The starting design was a helical minibinder of 71 residues, modelled with its second and third helices lying against an FAD-dependent oxidoreductase from Bacillales.

Target sequence, possibly a single domain of the enzyme: MKLKMNGPLGGGAGYLQNNSPSLLIAGGIGITPFRSIITQLKTEEIGQNNLHLLYLDSNKAFIFKDELDGIAENTSISVTYLDSRDELHQEIDKFTNVYKNGSKYYIAGPKPMVDTISISLTNNNISKQNIKKDAFFGN

Starting binder sequence: MPDIESMSVRELLEAMEEMVARLSEVENPVKAFQTLAEMLEAAARKAGGFTPEIREMFEEISQAYYEIMEQ

Backbone model:
Amino acid sequence: MKLKMNGPLGGGAGYLQNNSPSLLIAGGIGITPFRSIITQLKTEEIGQNNLHLLYLDSNKAFIFKDELDGIAENTSISVTYLDSRDELHQEIDKFTNVYKNGSKYYIAGPKPMVDTISISLTNNNISKQNIKKDAFFGN
Amino acid sequence: MPDIESMSVRELLEAMEEMVARLSEVENPVKAFQTLAEMLEAAARKAGGFTPEIREMFEEISQAYYEIMEQ
């Protein structure tokens, strides 16, 4: 069974590959593209991807939280809410230690956050081909 | 708010810019940012991706988010 992702930003199917873990890293408004894709997964009832979402919001507003919780309850998608950059980096380190380059890593958020996380992933020996920066935004 | 699905990309960009300009005056900024996120998603979907103008709007909304929400 294949996951088909036709999110509002295009390119979804190649972005989230079946049978491989994927880490989605969102900061603030960067949740927007991931919410679109995750909502589409719920609608199509396809949950084969080992999708893990880390949602950082140091202000604890977590826009769309109720919706994301509902999706996680009805799919195999996990969502972890974080309110500090230290917690985020700890979770990224744990994930990269387990899956290394067997996972894809997707980052969406303000440019300084994307740059910082990308450097952290590279320092954890994640190859650039597995790091997708703003991939949902049509580069 | 008008029906987002009926708005063109240009109309969405103009509406988002007006909303961002008034963010410091809203009573419920969390709700305002949810609306901005939905408009941004719709604009990107209608345009087939993030055009330079849509990407610039995303960065502006993100900056406003940190200035208003993350003190």

On the binder's second helix, Phe33, Gln34 and Ala37 covered a patch formed by target Ile29, Thr32, Ile63 and Phe64, while binder Glu38 and Glu41 formed salt bridges with target Arg35. From the third helix, Phe58, Ile61 and Tyr65 gathered around target Ile29. Two binder loop residues added hydrogen bonds, Phe50 to the backbone of target Phe137 and Glu70 to target Ser58.

All structures, and the effect of every swap on binding, were computed rather than measured. Each mutant was made from and compared with the working design, meaning the best binder up to that point.

F50W was predicted to strengthen binding to the target. The binder's phenylalanine had rested against target Phe137, whereas the tryptophan lay against target Pro8, Thr32, Pro33 and Phe136. Binder Arg55 and Phe58 also came to touch target Phe136, the latter leaving Phe137. The larger ring probably buried enough nonpolar surface to outweigh the lost backbone hydrogen bond. This mutant became the working design.

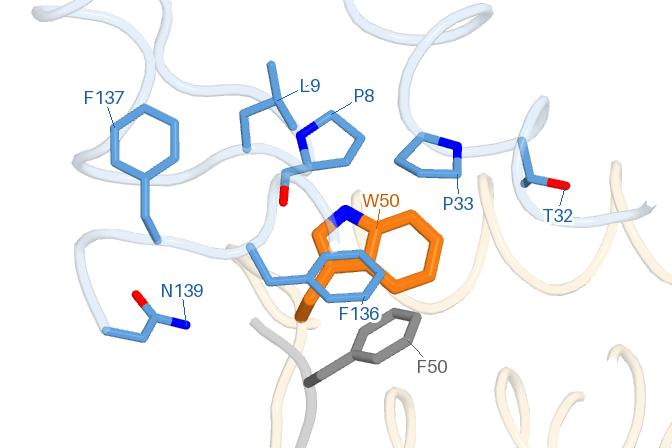
F50W among target residues including Pro8, Pro33, Phe136 and Phe137, with the old side chain gray, the new one orange and the target's residues blue. Each close-up shows one of several predicted models, with close polar atoms joined by dashes; the text counts only contacts that most of the models share.

The S62W mutant was expected to bind far more weakly than the working design. Ser62, on the binder's third helix, had only grazed target Ile29, Gly30, Gly109 and Pro110. Tryptophan pressed against all of these and Ala108, while binder Tyr65 lost its packing on target Asp57. The space was probably too tight for an indole ring, so the added contacts may have reflected crowding.

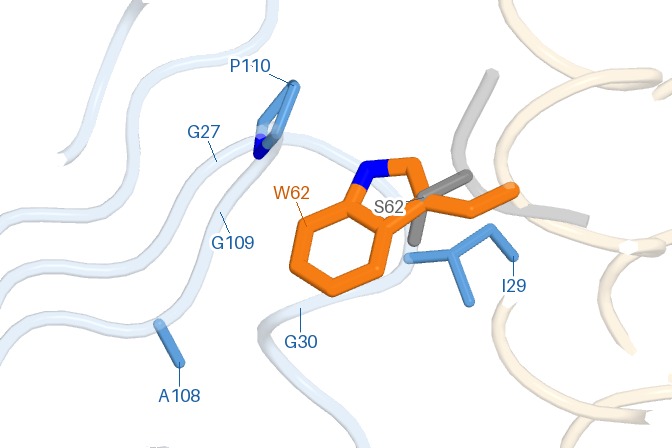
S62W beside target Ile29, Gly30, Ala108, Gly109 and Pro110.

F33L yielded a binder predicted to grip the target less firmly. Leucine kept this second-helix position in touch with target Ile29 and also reached Ile63, but binder Tyr65 no longer packed against target Gly28, Ile29 or Asp57. The flat phenyl ring may have organized the surrounding side chains in a way that branched leucine could not.

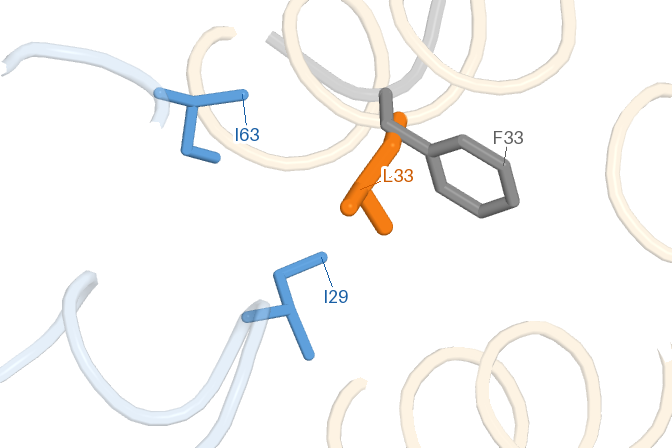
F33L with target Ile29 and Ile63.

R45Y left predicted binding essentially unchanged. Arg45, on the binder's second helix, had no lasting partner on the target, and tyrosine reached target Gly7 and Pro8. Rings often stack well on proline, but this contact may have been too peripheral to matter, and the swap was not kept.

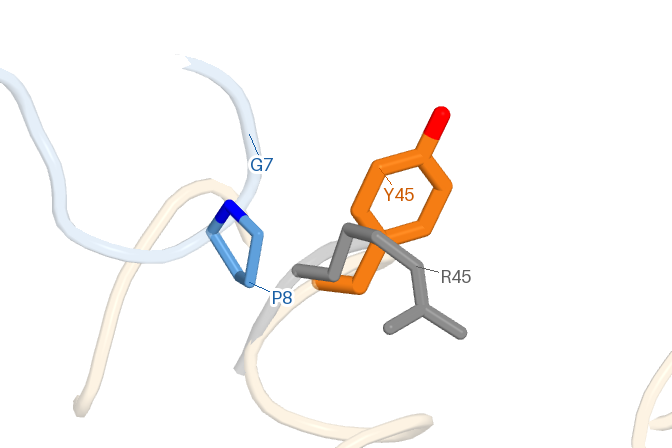
R45Y near target Gly7 and Pro8.

The R55E mutant was expected to bind about as tightly as the working design. Like the arginine, this third-helix glutamate lay against target Phe136, but it brought a negative charge near target Asp134, and binder Glu41 lost its hydrogen bond to target Ser36. Tolerance of the reversal suggested that charge counted for little here. Arginine was retained.

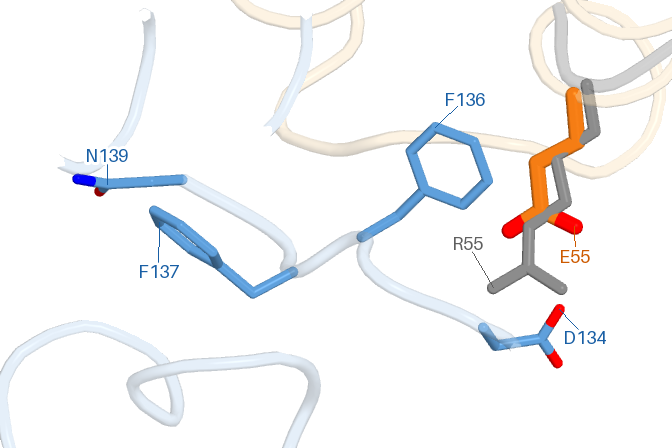
R55E alongside target Asp134 and Phe136.

I61T gave a binder modelled to hold the target about as firmly. The smaller, more polar threonine still met target Ile29 from the third helix. Both side chains branch at the beta carbon, and threonine's methyl group may have supplied all the packing needed. The working design kept isoleucine.

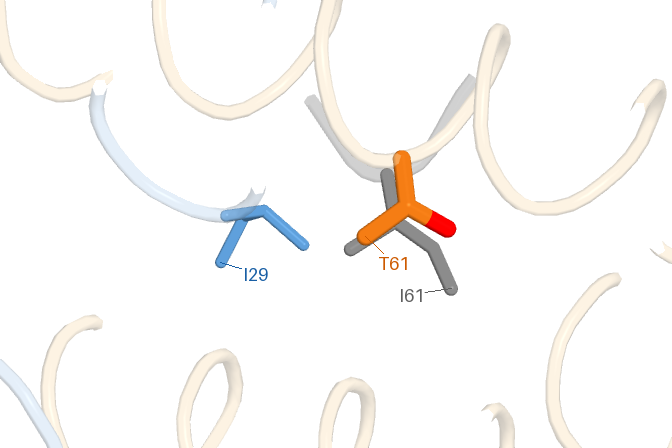
I61T next to target Ile29.

E41W made little difference to computed binding, although the binder shifted on the target. Tryptophan gave up the salt bridge to target Arg35, kept a hydrogen bond to Ser36 and spread over Thr32, Pro33, Phe136 and Phe137. Along the same binder helix, Glu38 now paired with target Arg35 and Gln34 bonded to the backbone of target Ile63, while Phe33 left target Ile29. Gains and losses apparently cancelled, and the swap was set aside.

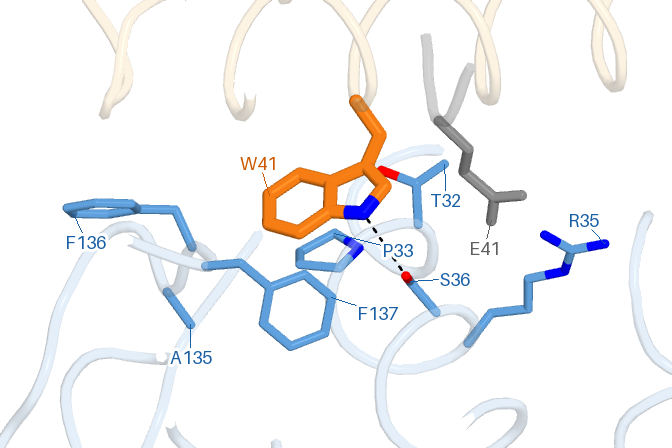
E41W with target Thr32, Pro33, Arg35, Ser36, Phe136 and Phe137.

The F58W mutant was expected to bind more weakly. Binder Phe58 had sat against target Ile29, Gly30 and Phe136, and tryptophan kept those contacts while adding hydrogen bonds to target Thr32 and the Ile29 backbone. Elsewhere, binder Glu41 lost its bond to target Ser36, and target Asp57 lost packing from binder Tyr65 and gained the like-charged binder Glu70 as a neighbor. Accommodating the larger ring probably cost more than its new bonds repaid.

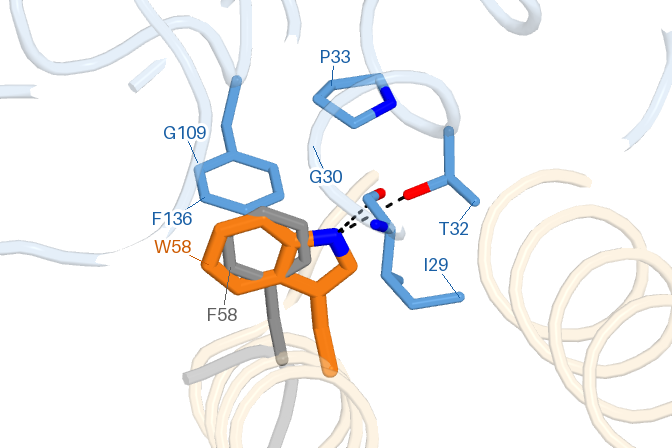
F58W among target Ile29, Gly30, Thr32 and Phe136.

R55Y produced a binder whose predicted grip matched that of the working design. Tyrosine leaned on target Phe136, as arginine and glutamate had, and the other contacts were undisturbed. Such different side chains evidently served about equally at this position, and the swap was not carried forward.

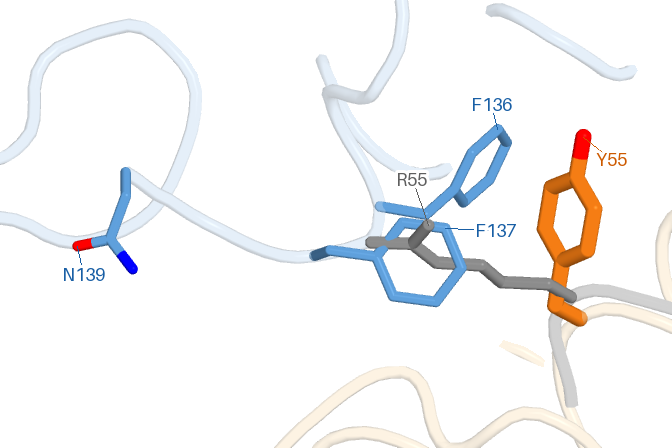
R55Y near target Phe136, Phe137 and Asn139.

E59R left modelled binding much as it was. Glu59, on the binder's third helix, had only brushed target Gly109, Pro110 and Lys111, and arginine found no consistent partner. With so little contact to gain or lose, the charge reversal was presumably absorbed by the surrounding solvent. Glutamate stayed.

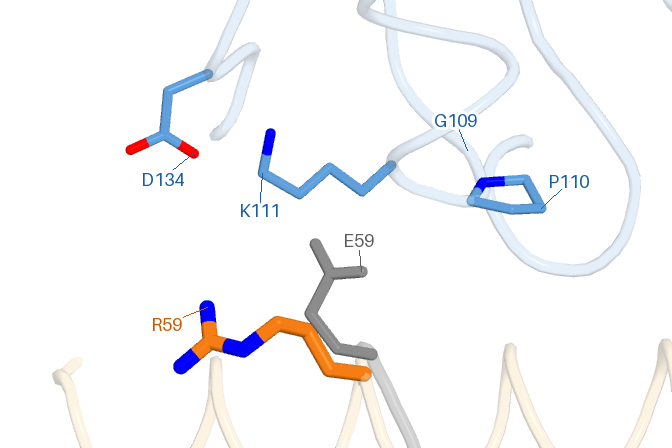
E59R with target Gly109, Pro110, Lys111 and Asp134.

The Y65L mutant was expected to bind roughly as tightly as the working design. Leucine kept the contact with target Ile29 but lost tyrosine's packing on target Gly28 and Asp57, along with the hydrogen bond to Asp57. In possible compensation, binder Phe33 extended to target Gly28 and Ile63, and binder Ser62 bonded to the backbone of target Gly109. Tyrosine was kept, but its dispensability suggested that lost Tyr65 contacts alone could not explain other mutants' outcomes.

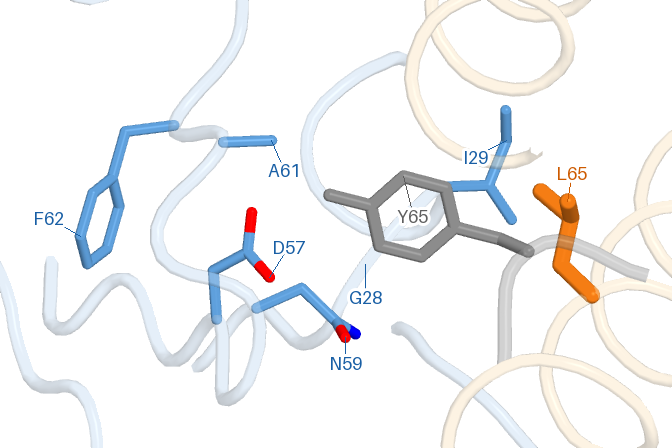
Y65L beside target Gly28, Ile29, Asp57 and Asn59.

Q34N yielded a binder predicted to grip far less firmly. Gln34 had stretched from the second helix across target Ile63 and Phe64, whereas asparagine, one methylene shorter, reached only Ile63. Binder Glu70 also drew near the like charge of target Asp57, though binder Met69 gained a backbone hydrogen bond to target Asn59. Since the amide was preserved, the likeliest cause was the loss of reach toward target Phe64.

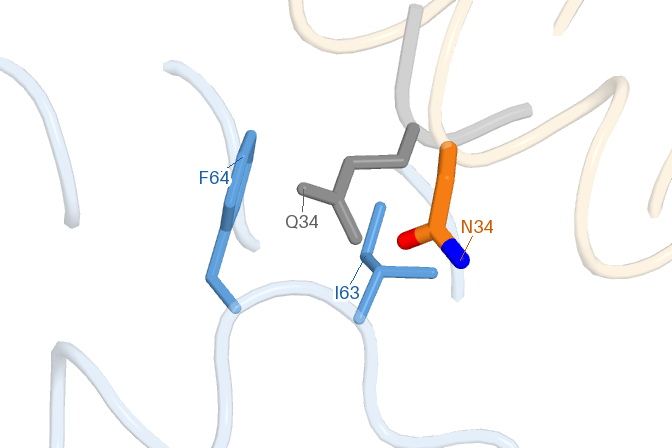
Q34N with target Ile63 and Phe64.

A37P sharply weakened predicted binding. The binder's alanine had nestled against target Thr32 and Phe64; proline touched Ile63 and Phe64 instead, and binder Val30 lost contact with target Ala61. Proline lacks the backbone amide hydrogen that a helix needs, so it probably distorted the second helix just where it met the target.

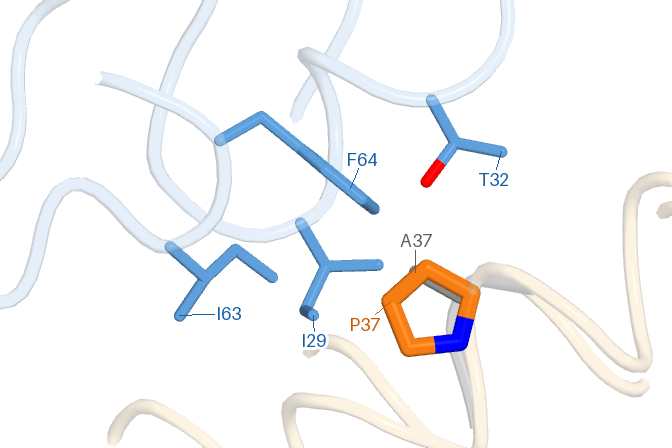
A37P among target Ile29, Thr32, Ile63 and Phe64.

The E70M mutant was expected to bind more tightly. Glu70, in the binder's C-terminal tail, had hydrogen-bonded to target Ser58. Methionine bonded to that serine through its backbone and laid its side chain against target Leu56 and Asp57. The benefit plausibly came from added packing and the removal of a negative charge near the aspartate. E70M joined F50W in the working design.

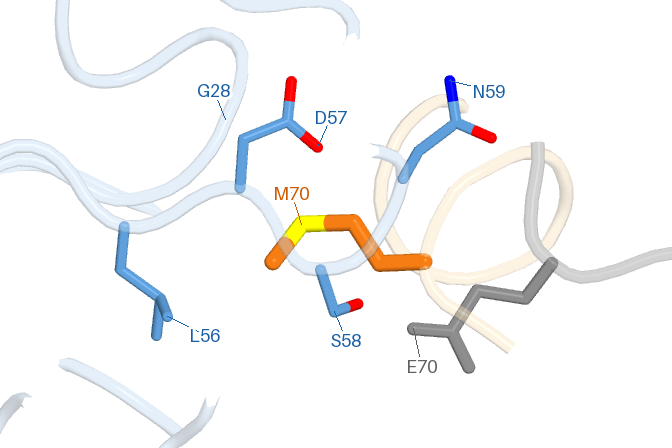
E70M alongside target Leu56, Asp57 and Ser58.

Q71N gave a binder computed to hold the target less firmly. Neither side chain at the binder's last position made steady contact, yet binder Met70 lost its backbone bond to target Ser58, and binder Phe58 drew away from target Pro33. The terminal residue may have influenced how the tail settled, though no direct contact explained the result.

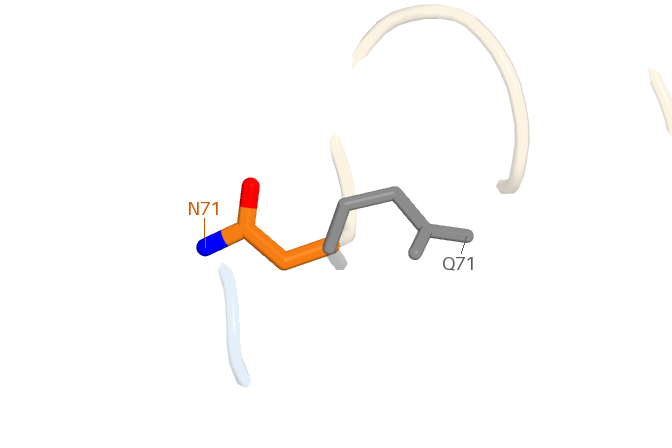
Q71N, with no target residue close enough to be drawn.

W50Y greatly weakened modelled binding. In the working design, the binder's loop tryptophan lay against target Pro33 and Phe136, but tyrosine kept only Phe136. Farther away, binder Met70 gained packing on target Ser58 but lost its hydrogen bond there and its contact with target Leu56. Together with the original phenylalanine, this suggested that a single ring was too small to span the patch.

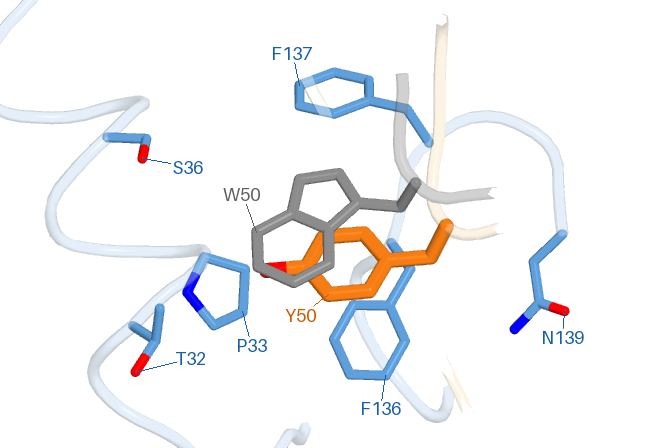
W50Y near target Pro33, Phe136 and Phe137.

The N28D mutant was expected to bind more tightly than the working design. Position 28 lay in the loop before the binder's second helix, and neither residue touched the target consistently, so the contacts offered no explanation. Aspartate often stabilizes the start of a helix, which remained only a possibility here. The swap was carried forward.

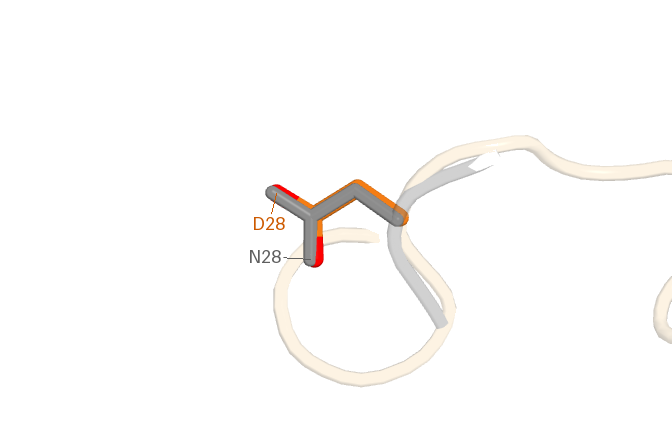
N28D, with no target residue near enough to appear.

F33Y yielded a binder with a far looser predicted grip. Tyrosine hydrogen-bonded to the backbone of target Ile29 and touched Ile63, but binder Tyr65 came away from target Gly28 and Ile29, and binder Glu41 stopped packing on target Arg35. Fitting a hydroxyl into this largely nonpolar cluster probably disturbed it. As with leucine, reaching target Ile63 did not appear to make up for replacing phenylalanine.

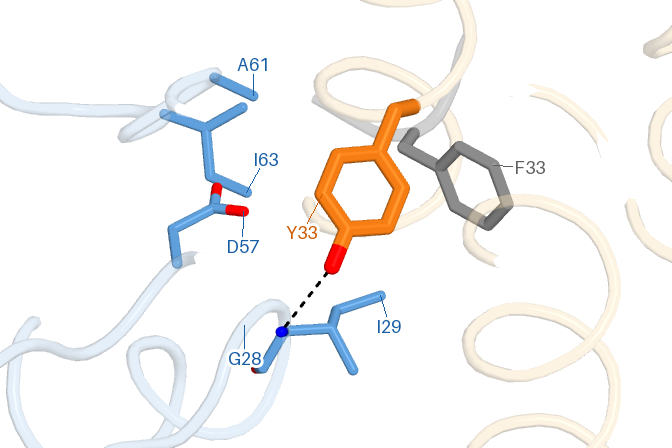
F33Y beside target Gly28, Ile29 and Ile63.

E41K was predicted to weaken binding severely. The binder's glutamate had formed a salt bridge with target Arg35 and touched Thr32 and Ser36. Lysine kept only the Arg35 contact, now between like charges, and binder Gln34 lost target Phe64. Because neutral tryptophan had been tolerated, the likely cause was repulsion without compensating packing, more than the missing salt bridge alone.

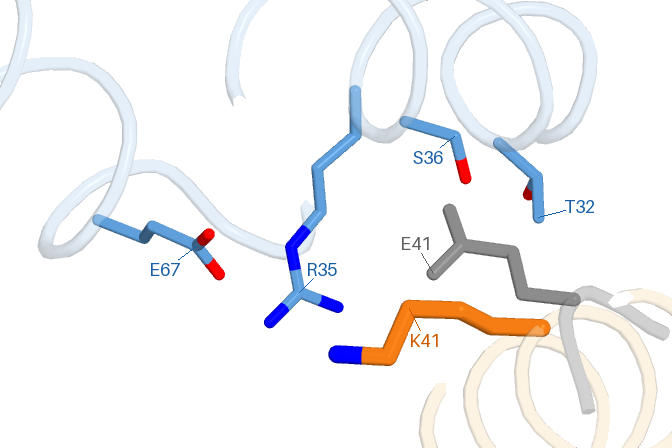
E41K with target Thr32, Arg35, Ser36 and Glu67.

The best design overall was F50W+E70M+N28D. It was predicted to bind far better than the starting design, and its interface was modelled with confidence.

Final binder sequence: MPDIESMSVRELLEAMEEMVARLSEVEDPVKAFQTLAEMLEAAARKAGGWTPEIREMFEEISQAYYEIMMQ

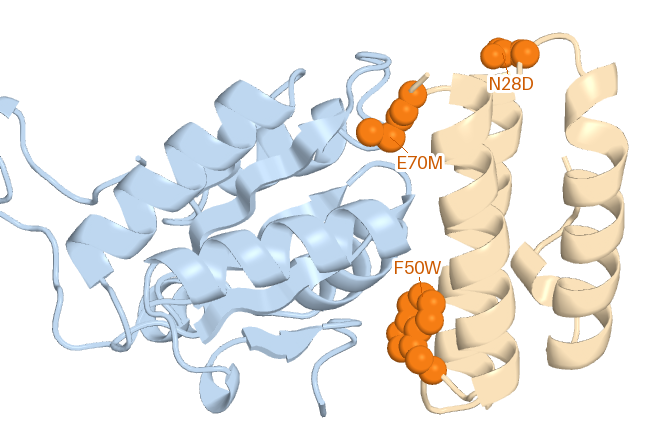
The whole final complex, with the target pale blue, the binder pale orange and the side chains of F50W+E70M+N28D as orange spheres.

The predictions favored a binder that surrounded target Ile29 with closely fitted nonpolar side chains, particularly phenylalanine at binder positions 33 and 58, and that spanned target Pro33 and Phe136 with tryptophan at position 50. Over target Ile63 and Phe64, they preferred the reach of binder Gln34 and the small, helix-forming Ala37. Binder position 41 suited a glutamate facing target Arg35, although tryptophan did about as well in a shifted pose. Methionine was preferred to glutamate at binder position 70, beside target Leu56 and Asp57, and binder Asp28 and Gln71 were favored without steady contacts of their own. Binder positions 45, 55, 59, 61 and 65 tolerated the swaps tried.

The changes to avoid in the binder, by these predictions, were added bulk at 58 or 62, leucine or tyrosine at 33, a shorter side chain at 34 or 71, proline at 37, a smaller ring at 50 and a positive charge at 41. New contacts and hydrogen bonds did not by themselves raise predicted affinity, and had to be weighed against what a swap displaced elsewhere.